Substitutions in a minibinder against FlgN

The target is the flagellar export chaperone FlgN from Petroclostridium.

Target sequence: MDIQSLSHQLLDIIKEKHVALQKIYQLTYQQSEAIAKKQLNDFLSLSQDKQALIEKTNQLDELFNKHYELAKKSPIGSSFPQILSKHMDLKIMQETIKAIQEIAEKIKLMELQNKDAYKKMLLDMMVSLNQSMASKQDQITRYKRMNDYKKNKP

Starting binder sequence: MKDVRDMFRAFLDRDRDFLRELKKSDKGMGDEIDYVFDKMDEFRRRADSGDDGDDADELAEEIEEFFE

Here is the predicted structure of the unmutated complex.
Amino acid sequence: MDIQSLSHQLLDIIKEKHVALQKIYQLTYQQSEAIAKKQLNDFLSLSQDKQALIEKTNQLDELFNKHYELAKKSPIGSSFPQILSKHMDLKIMQETIKAIQEIAEKIKLMELQNKDAYKKMLLDMMVSLNQSMASKQDQITRYKRMNDYKKNKP
Amino acid sequence: MKDVRDMFRAFLDRDRDFLRELKKSDKGMGDEIDYVFDKMDEFRRRADSGDDGDDADELAEEIEEFFE
């Protein structure tokens, strides 16, 4: 087994995952702006992009696990963690995993804030819709009464 | 050695749970917004065609029930 090649492959996967999560963070931030501006079409478009990146990130995790499990089954399997830990790439890998955890926590917090803000926005839209419906009903009623009044007015 | 195994396992487990919850939360908000858009479009179409307020009251009740 070429341990340097495996180490580079695992590190590349983690770096690609970090980039994907940075994009998810940016999309989640843009969703908070869309909520604040009541631009729900923008929110939905951002949600589609975000779902695609979530799926890509899941595929990266599957690939990472596949490479790691294959290494454990190799002839040096039981020694693989010791051998890998002596490579400089492992320190960079640990730092990148920590950065991933940090941005994931930022995404979680912003997602919770978006859920609260979006629920308020939808309730406000529902109240406005009900007021518009009631006002339109009143306008139709007033128009019918005005027509009856004009017809019967001496 | 043991730290590397624990690090990879914790990383994979934590990220899987994070991504599952994020996907569910984001899709849930999108589905609810799609529902509201469909109802607002229906209201606008009915208002443009001159439908009376009975249909508007029914639409408002459907939207209120959705948010319960």

All structures and binding changes described here are computed predictions, not lab measurements.

The first mutant, L22Y/K23V, uses the starting binder as its template, meaning the best design so far. The binder's Leu22 sits against the target's Lys50, Ile54, Ile107 and Glu111, while Lys23 touches Ile54 and makes a backbone hydrogen bond to Gln51. In comparison to the template, this mutant shows a large loss of predicted affinity. It cannot be placed reliably on FlgN, so crowding by the tyrosine is only a guess.

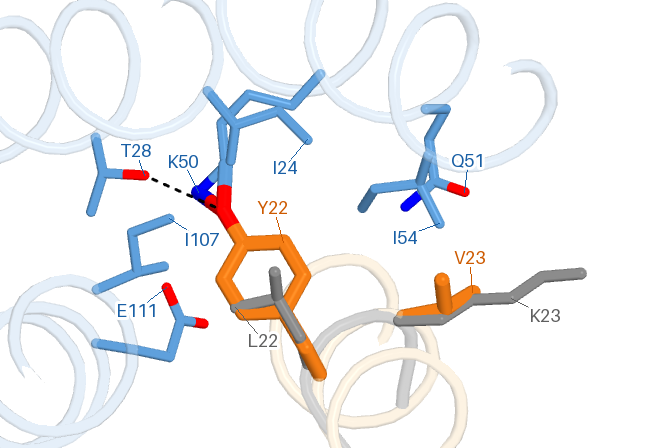
L22Y/K23V near target Lys50, Gln51, Ile54 and Ile107, with old side chains gray, new ones orange and target residues blue. Dashes in these pictures mark polar contacts in a single prediction; the text goes by what most predictions agree on, which may be fewer bonds.

Next is I33Q/I63L. Binder Ile33 rests on target Leu40, Phe43, Leu44 and Tyr118, and Ile63, in the second helix, on Met126. The variant's predicted affinity comes out behind the template's. Leu63 still reaches Met126, while Gln33 hydrogen bonds to Tyr118 but loses Phe43. An amide probably suits this greasy patch poorly.

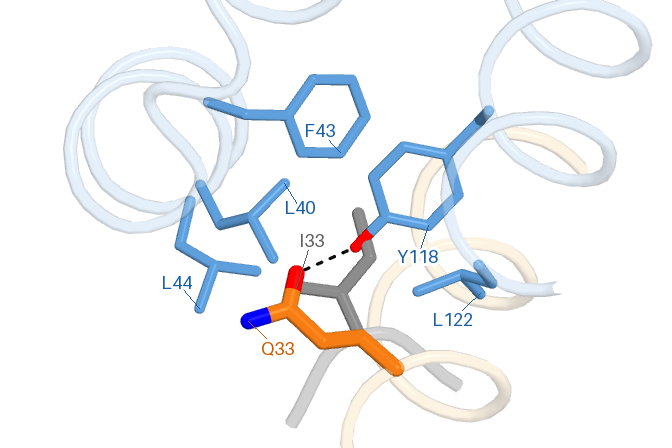
I33Q among target Leu40, Phe43, Leu44 and Tyr118.

A56T/F67L changes the binder's second helix, where Ala56 touches target Met133 and Phe67 touches Leu122. Applied to the template, the pair is predicted to favor binding, and both substitutions are carried forward. Thr56 has no stable target contact, while Leu67 reaches both Leu122 and Leu123. Leucine may fit this surface better than a flat ring, though neither substitution is tested alone.

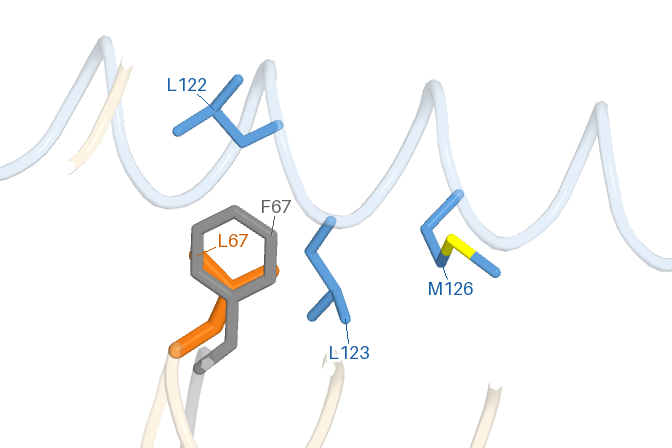
F67L beside target Leu122, Leu123 and Met126.

D15L/M29I replaces binder Asp15, which forms a salt bridge with target Lys17 close to the like-charged Asp61, and Met29, which contacts Phe43, Glu111, Lys115 and Tyr118. Judged against the template, it confers greatly diminished predicted binding. No dependable bound arrangement emerges. Removing the salt bridge or adding a branched side chain at 29 could each be responsible.

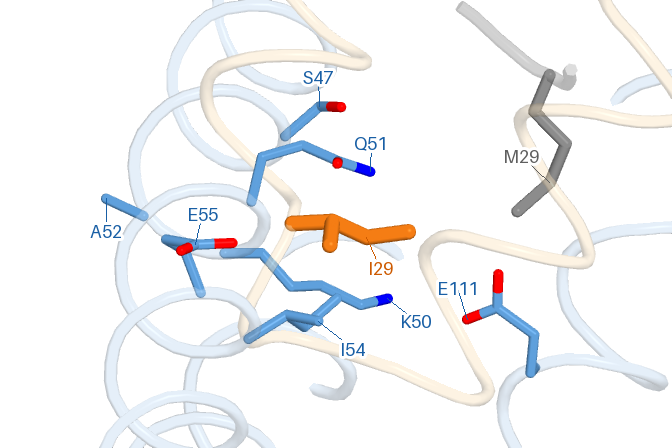
M29I, with the variant laid onto the earlier design's pose and target Ser47, Lys50, Gln51 and Glu111 drawn.

In F8W/F43V, binder Phe8 starts among target Phe64, Tyr68, Leu84, Met88 and Met93, and binder Phe43 against Met126, Leu129, Asn130 and Met133. Should these substitutions be made, recognition is expected to continue about unaltered, so the template stays. Trp8 adds target Leu10, while Val43 keeps only Leu129 and Met133. Both may be tolerated, or their effects may cancel.

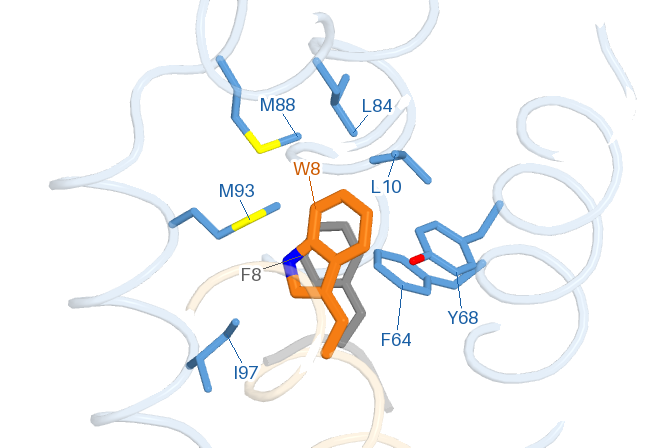
F8W among target Leu10, Phe64, Tyr68, Leu84 and Met93.

M29N/G30R alters neighbors in the binder's first helix. Met29 lies against target Phe43, Glu111, Lys115 and Tyr118, and Gly30 only grazes Phe43 and Leu44. Compared with the template, this mutant shows a gain in predicted affinity and becomes the new template. Asn29 hydrogen bonds to Glu111, Lys115 and Tyr118, while Arg30 lies along Leu44 and hydrogen bonds to Ser47. Together they probably satisfy polar groups that methionine and glycine leave unpaired.

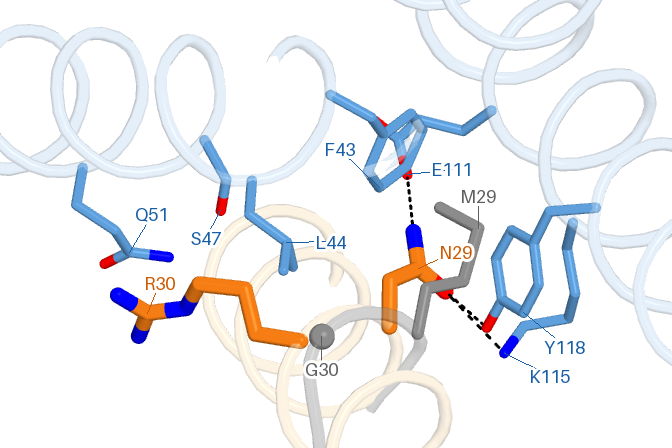
M29N/G30R with target Leu44, Ser47, Glu111, Lys115 and Tyr118.

K23E/K27R concerns two binder lysines that brush target Gln51, with Lys23 also near Ile54. Set against the template, its predicted affinity comes out about even, and it is not kept. The new side chains remain just as peripheral, which likely explains why even a charge reversal matters little.

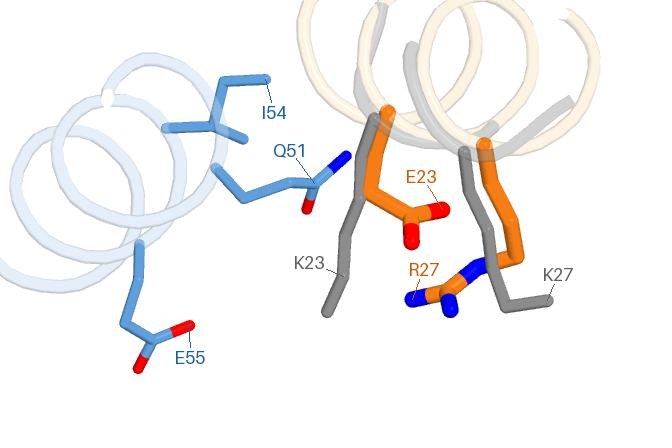
K23E/K27R near target Gln51, Ile54 and Glu55.

F11G/G53R replaces binder Phe11, which covers target Ile14, Lys17, Ile97 and Ile100, and Gly53, which has no lasting contact. Applied to the template, it is roughly binding-neutral in the prediction and is not adopted. Gly11 gives up the ring's contacts, and Arg53 only skims target Gln137. The contacts do not readily explain why losing so much packing is tolerated.

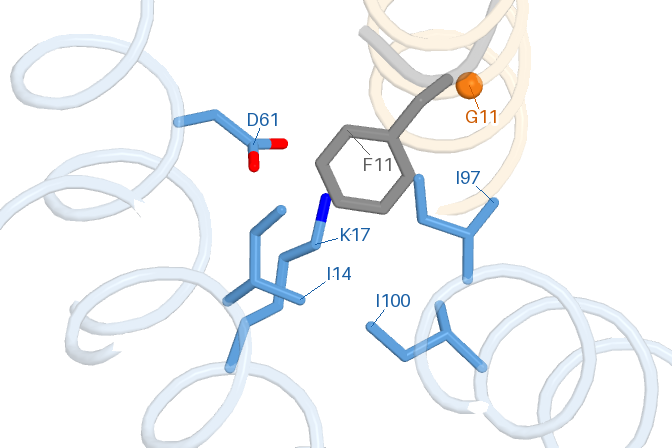
F11G opposite target Ile14, Lys17, Ile97 and Ile100.

R14E/I33W changes binder Arg14, which touches target Gln101, and Ile33, on the patch formed by Leu40, Phe43, Leu44 and Tyr118. Judged against the template, it confers much weaker modelled binding. Glu14 hydrogen bonds to Gln101, and Trp33 keeps the patch while adding Met121 and Leu122. More contact need not mean a better fit: the indole may be too bulky, though the charge reversal could also contribute.

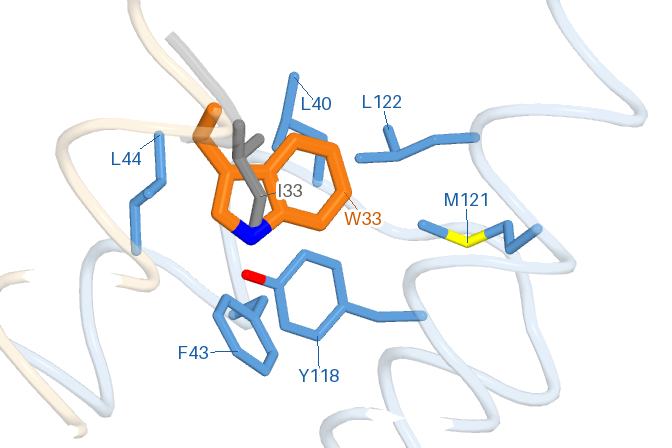
I33W against target Leu40, Phe43, Leu44, Tyr118, Met121 and Leu122.

In R5Q/F18I, binder Arg5 starts on target Tyr68 and Pro81, and Phe18 on Ala104, Ile107 and Lys108. Should both be replaced, recognition is predicted to deteriorate. Gln5 retains only Pro81 and Ile18 only Ala104, suggesting that the shorter side chains leave useful surface uncovered.

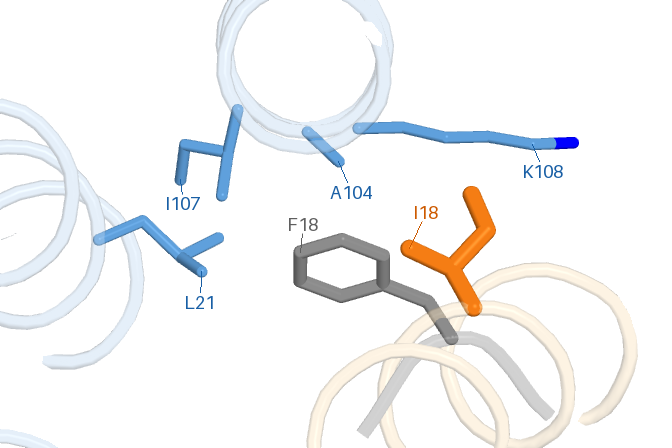
F18I near target Ala104, Ile107 and Lys108.

V4I/E32L involves binder Val4, nestled against target Pro81, Leu84, Ser85 and Leu90, and Glu32, which forms a salt bridge with Lys115 and a hydrogen bond with Tyr118. In comparison to the template, the mutant shows a large loss of computed affinity. Ile4 loses Leu84. Leu32 touches Tyr118, Lys119 and Leu122 but cannot make either polar link, and binder Asn29 also loses its bond to Lys115. Disrupting that network is a plausible cause.

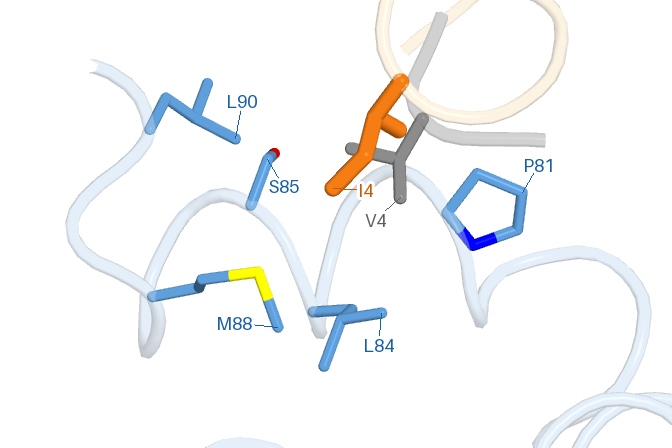
V4I beside target Pro81, Leu84, Ser85 and Leu90.

F18N/I33V shrinks binder Phe18, which spans target Ala104, Ile107 and Lys108, and Ile33, on the patch around Leu40. The variant's predicted affinity falls behind the template's. Asn18 hardly reaches Ala104, and Val33 lets go of Leu40. Reduced hydrophobic packing at either site could account for this.

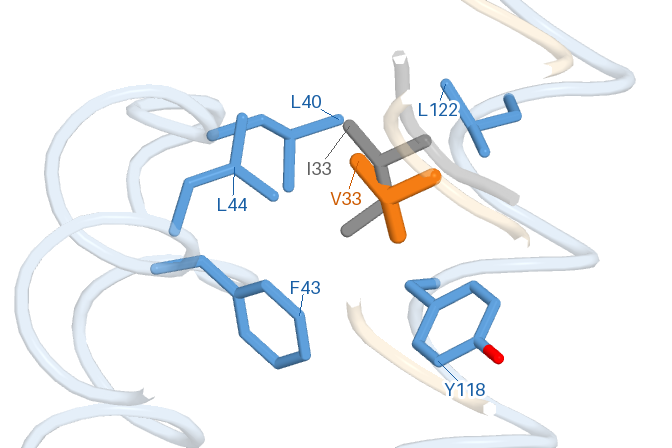
I33V among target Leu40, Phe43, Leu44 and Tyr118.

R5M/I63Y replaces binder Arg5, on target Tyr68 and Pro81, and Ile63, on Met126. Applied to the template, it is predicted to disfavor binding. Met5 adds Lys72 and Phe80, while Tyr63 adds Leu129, Asn130 and a hydrogen bond to the Met126 backbone. However, binder Phe43 loses Met126 and Asn130, and Glu32 loses its salt bridge, so the tyrosine may be displacing existing contacts.

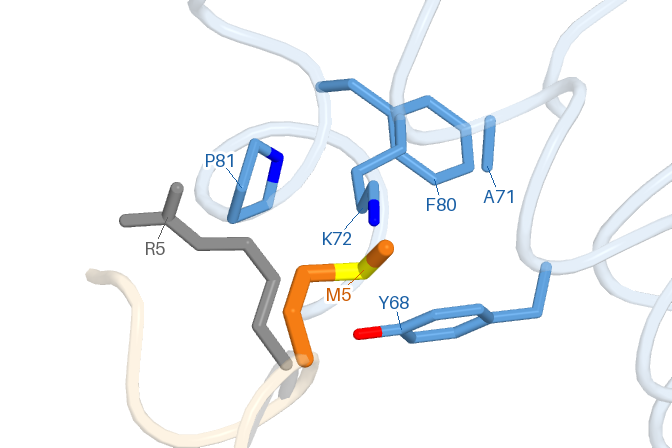
R5M with target Tyr68, Lys72, Phe80 and Pro81.

D3E/L22K changes binder Asp3, a loop residue just within reach of target Pro81, and Leu22, which meets Ile54, Ile107 and Glu111. Judged against the template, it confers sharply diminished predicted binding. The complex is too uncertain to read contacts from. Burying a charge between two isoleucines is the likelier problem, even with Glu111 nearby.

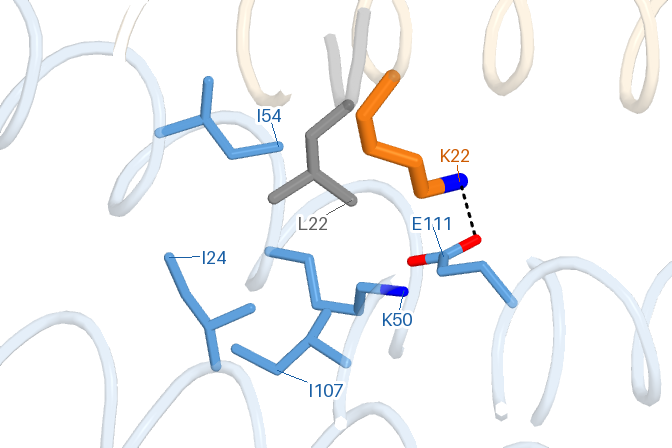
L22K near target Lys50, Ile54, Ile107 and Glu111.

V4L/K23E revisits binder Val4, against target Pro81, Leu84, Ser85 and Leu90, and Lys23, at the edge of Gln51 and Ile54. With these substitutions, recognition is expected to stay much the same, and the template is retained. Leu4 keeps Leu84 and Ser85, and Glu23 rests on Ile54. This tolerance at position 4 suggests that E32L is the more damaging half of V4I/E32L.

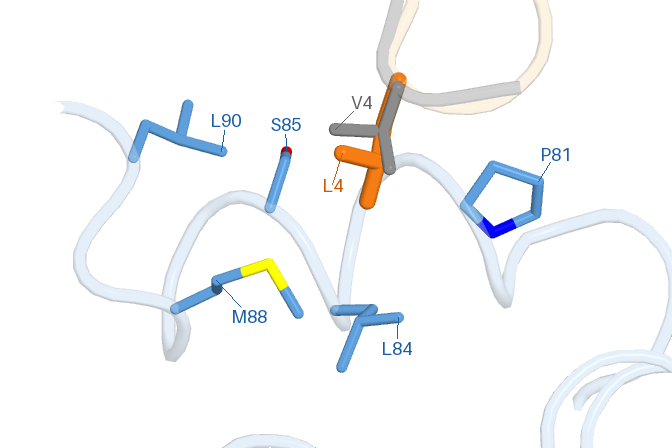
V4L beside target Pro81, Leu84, Ser85 and Leu90.

R5F/L19Q replaces binder Arg5, on target Tyr68 and Pro81, and Leu19, on Thr57 and Asn58. Its modelled affinity comes out about level with the template's, and it is not carried forward. Phe5 spreads onto Ala71, Lys72 and Phe80, while Gln19 hydrogen bonds to Thr57. Extra packing at position 5 seems to buy little.

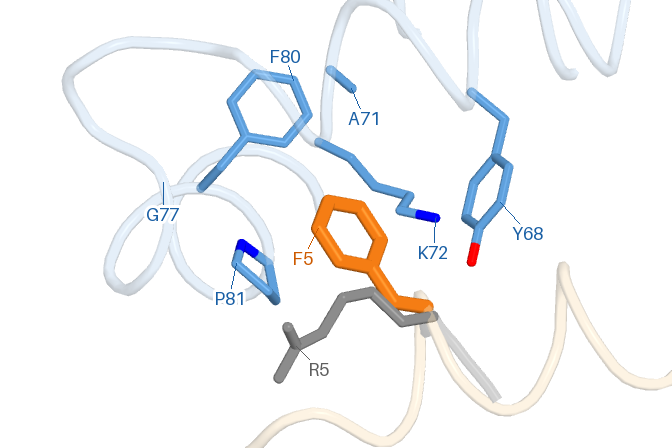
R5F against target Tyr68, Ala71, Lys72, Phe80 and Pro81.

In L22F/F43M, binder Leu22 starts against target Ile54, Ile107 and Glu111, and binder Phe43 against Met126, Leu129, Asn130 and Met133. On the template, the pair disfavors predicted binding. Met43 keeps the same partners and Phe22 adds Ile24 and Lys50, but binder Ser25 loses its hydrogen bond to Glu111. The ring may crowd this site, as suspected for tyrosine.

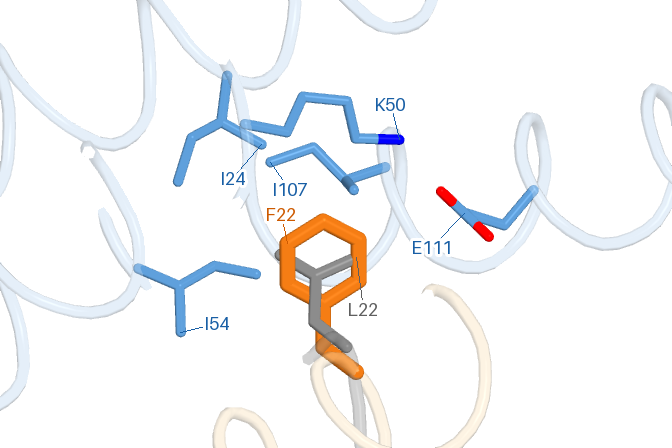
L22F among target Ile24, Lys50, Ile54, Ile107 and Glu111.

F11Y/L19M alters binder Phe11, over target Ile14, Lys17, Ile97 and Ile100, and Leu19, beside Thr57 and Asn58. Judged against the template, it confers essentially no change in predicted binding and is not kept. Tyr11 holds the isoleucines but not Lys17, and Met19 touches Ile54 and Thr57. Both positions again appear permissive.

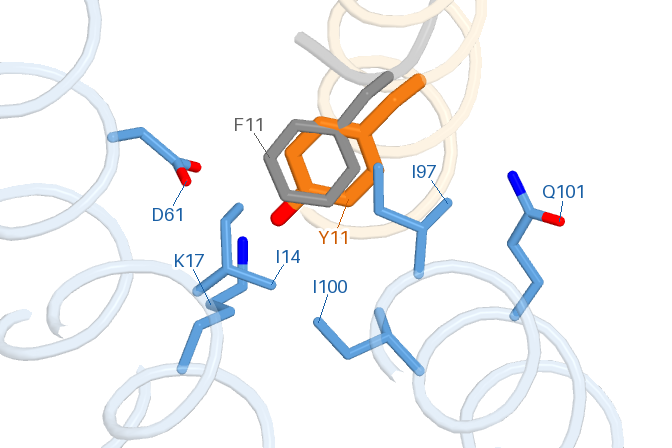
F11Y near target Ile14, Lys17, Ile97 and Ile100.

F11H/I33R replaces that same binder Phe11 along with Ile33, which contacts target Leu40, Phe43, Leu44 and Tyr118. Should these substitutions be made, recognition is expected to deteriorate. His11 keeps the isoleucines and hydrogen bonds to target Lys17, whereas Arg33 loses Phe43 and Tyr118. Since position 11 accepts even glycine, the charge on the hydrophobic patch is the likelier cause.

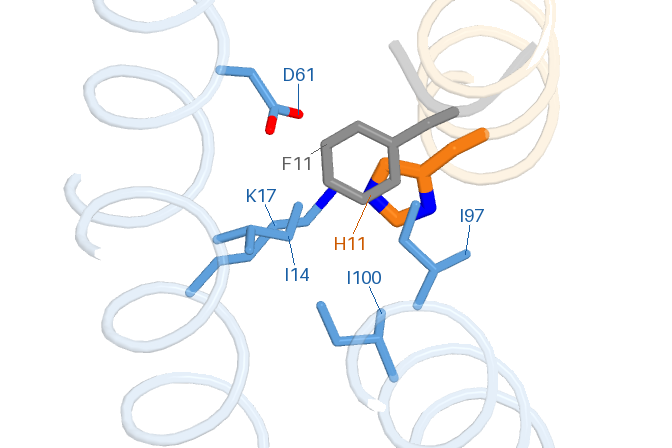
F11H with target Ile14, Lys17, Ile97 and Ile100.

The best design overall carries M29N/G30R/A56T/F67L. It is predicted to bind far better than the starting binder, with a confidently modelled interface.

Final binder sequence: MKDVRDMFRAFLDRDRDFLRELKKSDKGNRDEIDYVFDKMDEFRRRADSGDDGDDTDELAEEIEEFLE

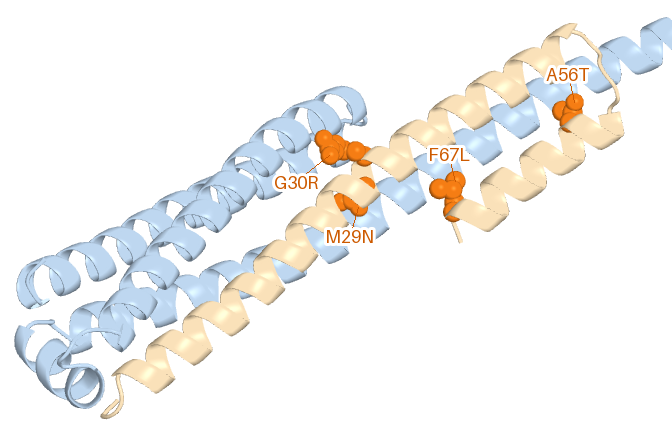
The whole final complex, with FlgN pale blue, the binder pale orange and side chains that differ from the start as orange spheres.

The predictions favor a binder whose first helix carries most of the interface, though paired substitutions make each single-position preference an inference. Medium aliphatic side chains suit two sites: Leu22 between target Ile54 and Ile107, and Ile33 on target Leu40, Phe43, Leu44 and Tyr118. Around them, the favored binder residues are polar, with Asn29 and Glu32 engaging the target's Glu111, Lys115 and Tyr118 cluster, and Arg30 bonding to Ser47. Aromatic rings at binder positions 8 and 18 cover hydrophobic surface, and the second helix does best with Leu67 on target Leu122 and Leu123, accompanied by Thr56.

Binder positions 11, 19 and 27 appear to leave room for variation, and position 23 accepts glutamate. The predictions argue against rings or charges at 22 and 33, smaller side chains at 18, tyrosine at 63, and hydrophobic replacements for the salt-bridging Asp15 and Glu32.